The target is crossover junction endodeoxyribonuclease RuvC from the Parcubacteria group.

Target sequence: MIILGIDPGTHRLGYSVLEYDRGAFRVLAADVIESAPKTPQNDVLERIAKDLARIIDIHKPGILALEKLFFFKNNKTAFRVSEARGVIILTGQARGLTIYEYTPLEVKMALTGYGKADKAQVQYMVKNILSLDTMPRLDDITDAMAVAITCAHRFVGERHI

Starting minibinder sequence: MLEKQAKKTLKNILKEAKKLIKIYKKKRKKGKKNPEEIKEAIIRIRQFIVLVRYFKRIYARVSKKNPEEAEKILKMLKKYLEELEEERKKLQ

A model of the two together, with the target as the first chain:
């Protein structure tokens, strides 16, 4: 199965396309979609839609997995992230992808078996599960990988239910 | 360092699995059976099994030391899985 994992953001969005087969992962693509810091929100959303559509067309994932929103102190940031999530979900839905969402707790549990895991523990597991020689340059990419791994492990858990 | 972190993670997985089973058994004694909660518990135990298998492989490649702890944990997790699957079938 091929999974597109997303770490949503405003001007920078991490993504990872993972192929999962028989307990082994292969990284097909992993990077960020980003816009300059003062880019108008409508142009940010258009960039996300275009870049995700291209990624989906190239790699043909069947699943889009993204992290659920968590609390923001800044309402403006929360609204902007929600708009980006809407574009991400619509882009995947329009291309026939099945959409799954996971909380930060679910990601930590799926990666480490421990709901109070810190970021370093999650990153350690991403590196080892994917057999990465070096860590991605940006945490957003690693976080997107963690979401995709969570999705793959969830499907293994559901296989006989 | 890799070996220490892996042992810590394996101990955490076992602790969380025991906690999950204890909570389920407490609810069963009170007659509070919920098919969706049993289904979720099964999914979590299977996820733990996947993680322990990764550590078993990692240990074999990196340290050439002692998959036995991981194998012991796998046996316990599979026993918990069987127990939960039997209970799920009784509710269907």

All structures and binding outcomes here are computed predictions, not assay measurements.

## Round 1: Q5H, R46E, L51V

Together, Q5H, R46E and L51V leave predicted binding about as it is. On binder helix 1, H5 keeps glutamine's contact with target Y124. On helix 2, E46 trades a hydrogen bond to the target's G157 backbone for one to H160, while the shorter V51 leaves target A110 and meets G113. Gains and losses may cancel, and the starting design remains the baseline.

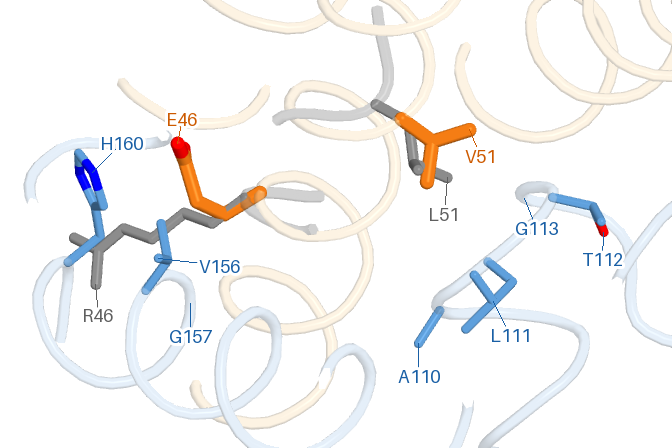
L51V and R46E near target A110–G113, V156, G157 and H160, with old side chains gray, new ones orange and target residues blue. Only one of the repeated predictions is pictured each time, with dashes for its possible hydrogen bonds; the text goes by what most predictions agree on, which may be fewer bonds.

## Round 2: I13K, E40G

Swapping in I13K and E40G leaves a weaker predicted binder. The variant cannot be placed reliably on the target. I13 only grazes target T112 and G113, but E40 forms a salt bridge with target R154. Glycine removes that pairing and tends to destabilize helices, though the new lysine may also contribute.

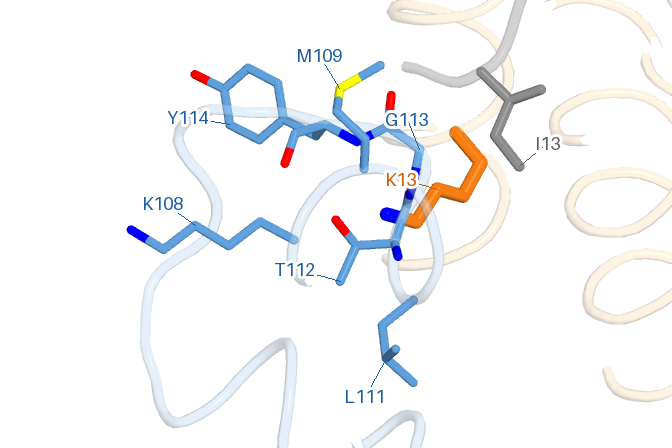
I13K laid onto the baseline's pose, near target K108, M109 and L111–Y114.

## Round 3: T9L, E16T, I43L

With T9L, E16T and I43L, the modelled grip loosens. Again the binder's placement is uncertain. In the baseline, T9 touches target T112, E16 skims M109, G113 and Y114, and I43 nestles among R154, G157, E158 and I161. Leucine's different branching may fit that site poorly, but no change is isolated.

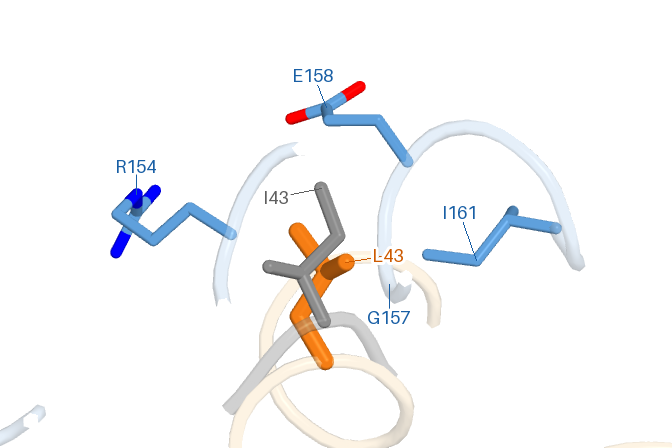
I43L beside target R154, G157, E158 and I161.

## Round 4: T9L, V50I

Set against the baseline, the T9L and V50I variant is predicted to bind tighter. Where threonine touches only target T112, L9 also reaches Q121, Y124 and M125, plausibly burying more nonpolar surface. I50 keeps valine's contact with target H153. Both changes enter the baseline, and leucine's presence here suggests that E16T or I43L caused the trouble in round 3.

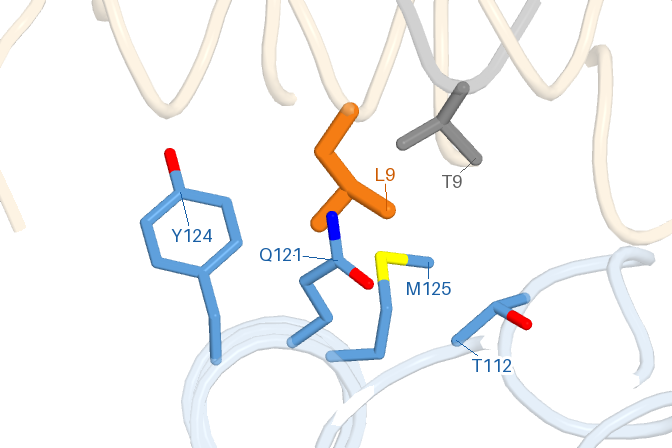
T9L with target T112, Q121, Y124 and M125.

## Round 5: Q5M, Q47V

The Q5M and Q47V pair is a predicted improvement on the baseline. Q5 now lacks a consistent partner, whereas M5 lies against target Q121 and Y124. Q47 only brushes the target, while V47 settles against its A110 and H153. Nonpolar side chains seem to suit these surfaces better than glutamine's amide, and both changes are carried forward.

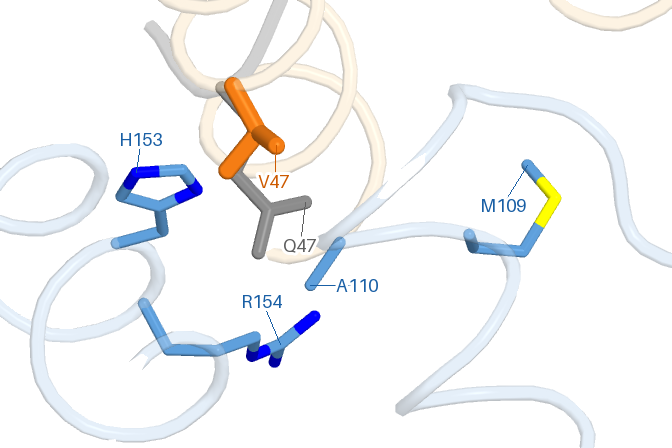
Q47V with target M109, A110, H153 and R154.

## Round 6: E16F, I43Y

The predicted effect of E16F and I43Y is to weaken binding. F16 meets target Y114 just as glutamate does. Y43 keeps target R154 but exchanges E158 for G157, and binder V47, F48 and L51 lose their respective contacts with target H153, M109 and A110. The bulky tyrosine may be unseating helix 2.

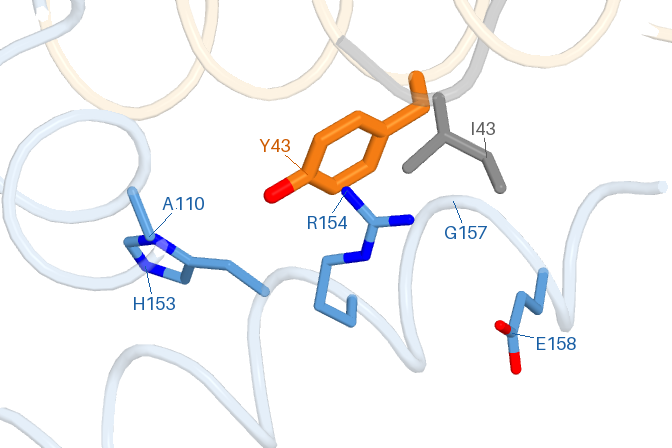
I43Y with target A110, H153, R154, G157 and E158.

## Round 7: I43R, I50M

Introducing I43R and I50M is expected to leave a far weaker binder. Isoleucine 43 rests against target R154 and E158, whereas arginine brings a positive charge close to R154, probably repelling it. M50 retains target H153 but loses the V156 contact that isoleucine makes, so either change could be costly.

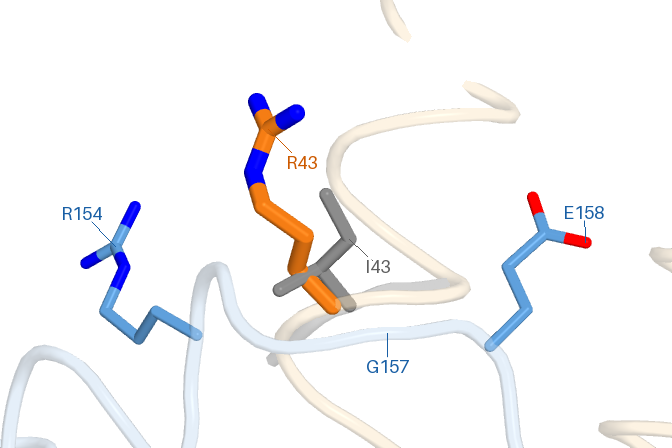
I43R near target R154, G157 and E158.

## Round 8: E16K

The predicted grip of the E16K variant slackens. Both glutamate and lysine lie against target Y114, so the contacts do not explain the loss. The charge reversal may matter, but this single change shows only that lysine suits the position less well.

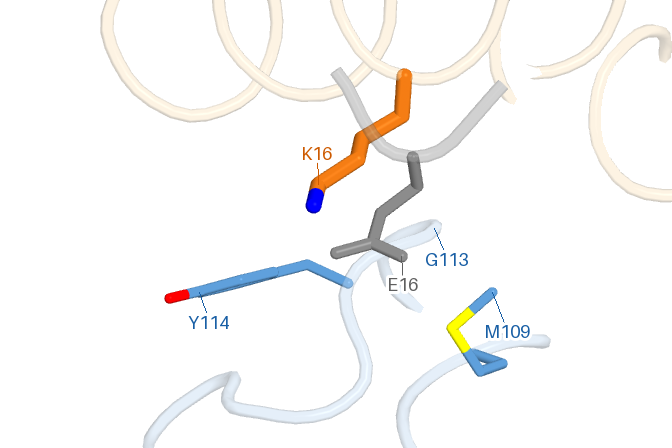
E16K beside target M109, G113 and Y114.

## Round 9: L2M, L51D

Compared with the baseline, the variant with L2M and L51D is predicted to bind far more weakly. No dependable bound arrangement emerges. L2 hardly reaches target Y124, while L51 sits against A110, L111 and T112. Aspartate is the likelier cause, since burying a charge on that largely nonpolar patch is expensive.

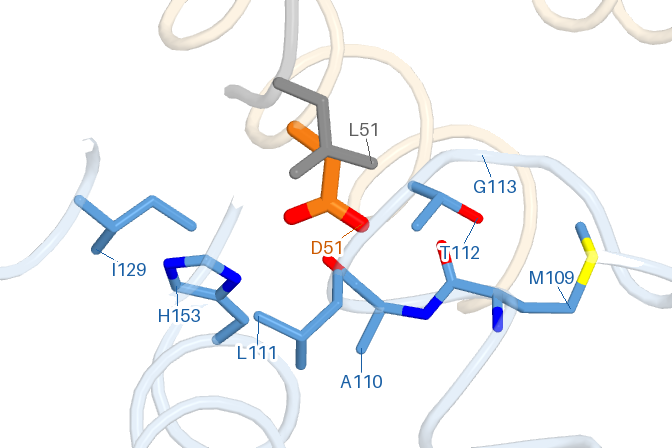
L51D among target M109–G113, I129 and H153.

## Round 10: F48L

F48L brings essentially no predicted change from the baseline. Phenylalanine covers target M109 and G113, while leucine merely grazes G113. The ring's contacts therefore appear to contribute little, though the baseline keeps F48.

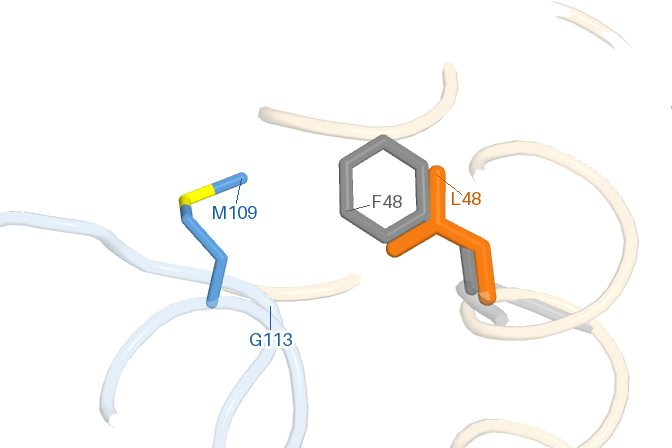
F48L next to target M109 and G113.

## Round 11: K8N, E16W

What K8N and E16W do to modelled binding is weaken it. N8 loses lysine's faint contact with target Q121, and W16 finds no partner beyond target Y114, which glutamate already touches. As in round 6, an aromatic ring here adds no new contact, although neither round tests it alone.

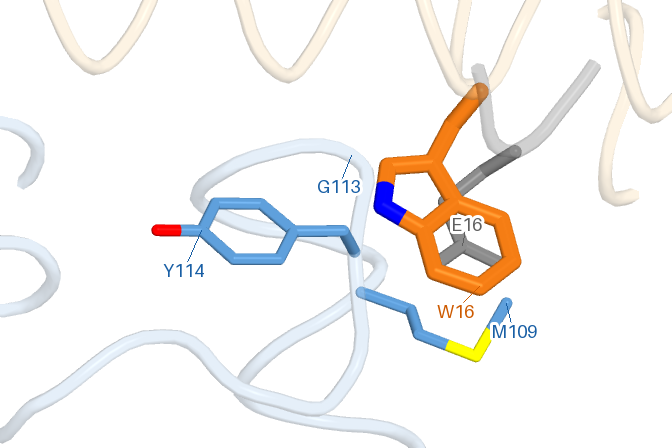
E16W beside target M109, G113 and Y114.

## Round 12: M5Y, E16Q, R46S

Swapping in M5Y, E16Q and R46S gives a stronger predicted binder. Y5 keeps target Y124 and trades Q121 for A120, and Q16 moves from target Y114 to M109. S46 still touches target G157 but gives up arginine's backbone hydrogen bond and its H160 contact.

Elsewhere, binder I42 reaches target H160, I58 reaches M125, and Y54 hydrogen-bonds to the G23 backbone. The smaller serine may let helix 2 settle differently, but credit cannot be divided. All three changes join the baseline.

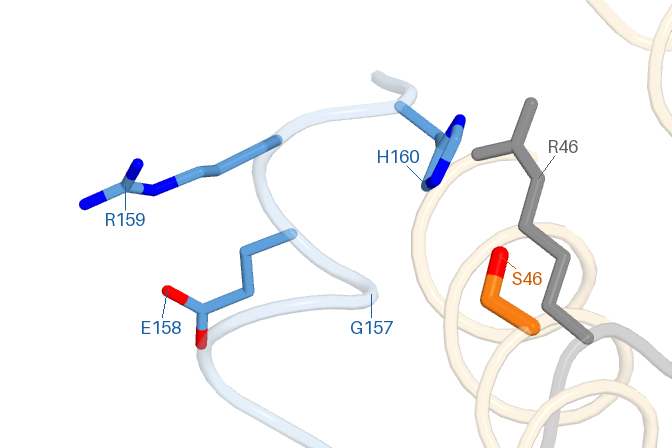
R46S beside target G157, E158, R159 and H160.

## Round 13: L9A, I42L, R88L

With L9A, I42L and R88L, the computed grip loosens sharply. The binder shifts, and A9 holds none of leucine's contacts with target T112, Q121, Y124 and M125. L42 keeps target I161 but loses H160, while L88, on helix 3, lacks arginine's hydrogen bond to H160. Weakening separate anchors at once probably explains the size of the drop.

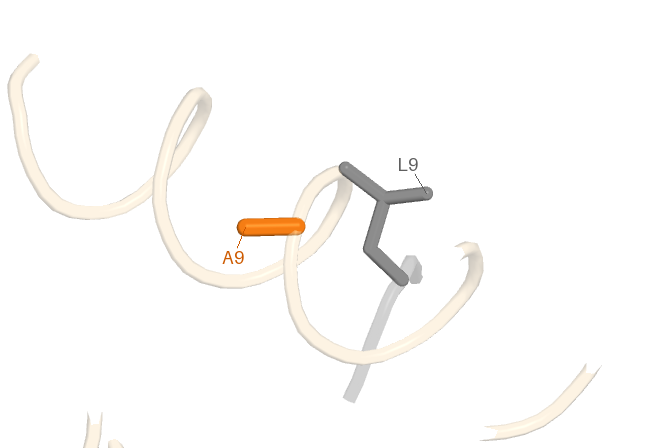
L9A, with the baseline binder laid onto the variant's pose and no target residue near enough to draw.

## Round 14: L2E

The L2E variant and the baseline are predicted to bind about equally. Glutamate preserves leucine's contact with target Y124 and adds a hydrogen bond to it. At this probably exposed end of helix 1, that bond may be worth little more than one to water. L2 stays.

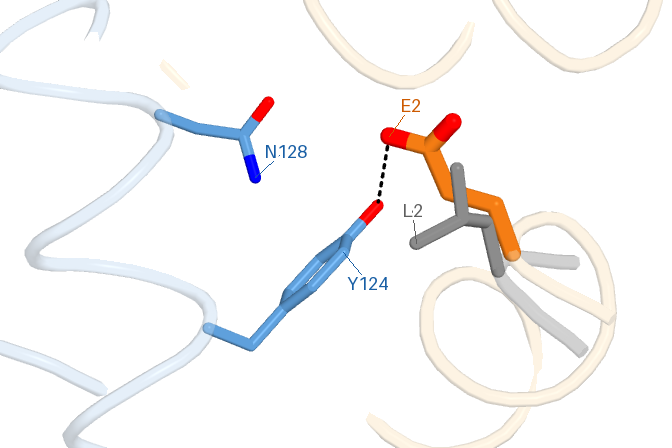
L2E near target Y124 and N128.

## Round 15: Y5M, R61H, R88Q

Combining Y5M, R61H and R88Q is a large predicted regression from the baseline. M5 retains tyrosine's contacts with target A120 and Y124. However, H61 loses the hydrogen bond to target N128, and Q88 loses the one to H160. Both replacements are shorter than arginine, so lost reach is a plausible explanation.

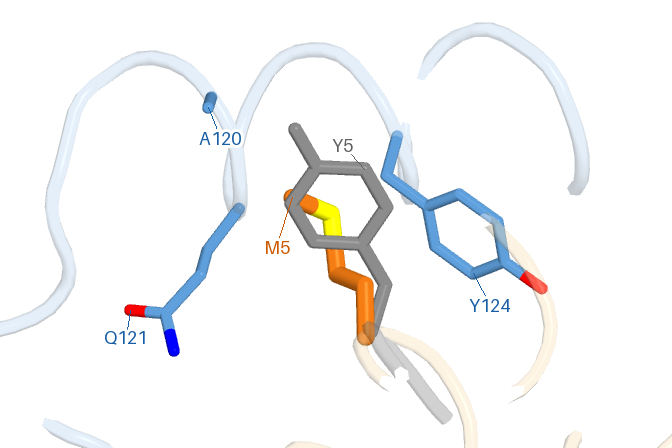
Y5M with target A120, Q121 and Y124.

## Round 16: L2F, I42L, I58N

The changes L2F, I42L and I58N greatly weaken predicted binding. F2 touches target Y124 as leucine does, and L42 again loses target H160. The polar N58 gives up isoleucine's hold on target Y124, M125 and N128, and nearby binder R61 loses its bond to N128. Position 58 is a strong suspect, though I42L also features in the large loss of round 13.

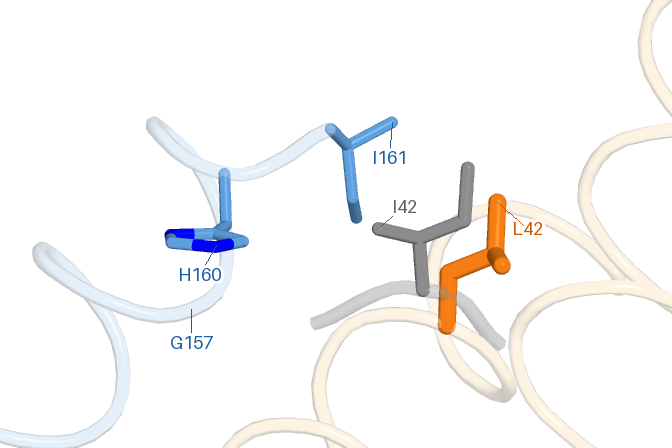
I42L with target G157, H160 and I161.

## Round 17: Y5I

Swapping in Y5I alone leaves a stronger predicted binder. Isoleucine keeps target Y124 and drops tyrosine's contact with A120, so the contacts do not account for the gain. A compact nonpolar side chain may simply fit better beside the target's ring. The change is kept.

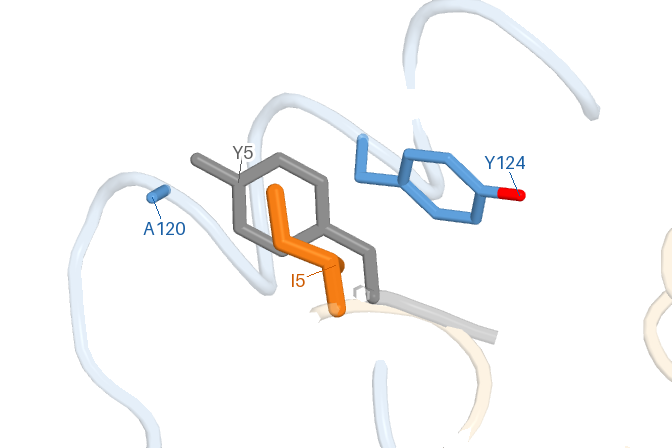
Y5I beside target A120 and Y124.

## What the predictions favor

The round 17 design is the best overall and is predicted to bind far better than the start, with a confidently modelled interface. Its net changes are Q5I, T9L, E16Q, R46S, Q47V and V50I.

Final sequence: MLEKIAKKLLKNILKQAKKLIKIYKKKRKKGKKNPEEIKEAIIRISVFIILVRYFKRIYARVSKKNPEEAEKILKMLKKYLEELEEERKKLQ

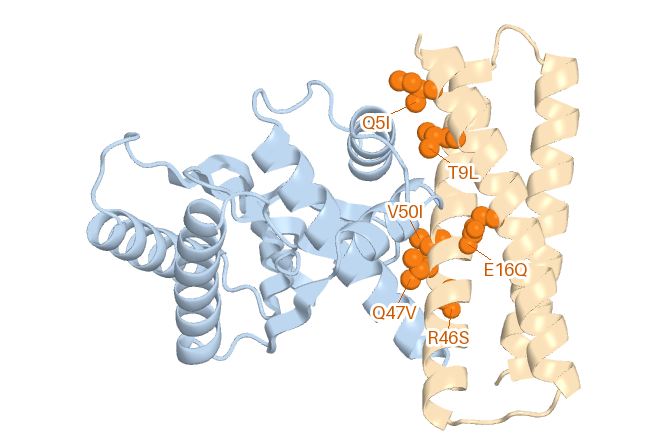
The whole final complex, with the target pale blue, the binder pale orange and side chains that differ from the start as orange spheres.

The predictions favor aliphatic side chains across the core of the interface. Binder I5, L9 and I58 cover the target helix bearing Y124 and M125. V47, I50 and L51 meet target A110–T112, H153 and V156, while I42 and I43 meet the stretch from R154 to I161. Most of these preferences are inferred from combined changes, with isoleucine over tyrosine at position 5 tested directly.

Around that core, they favor keeping polar partners: binder E40 for target R154, R61 for N128, R88 for H160, and Y54 for the G23 backbone. The best design also has a neutral glutamine at 16 and a small serine at 46. Positions 2 and 48 show some tolerance, accepting glutamate and leucine respectively.

The predictions disfavor lysine at binder position 16. Less conclusively, they argue against aromatic rings at 16, bulk or positive charge at 43, aspartate at 51, asparagine at 58, alanine at 9, leucine at 42, glycine at 40, and shorter replacements for the arginines at 61 and 88.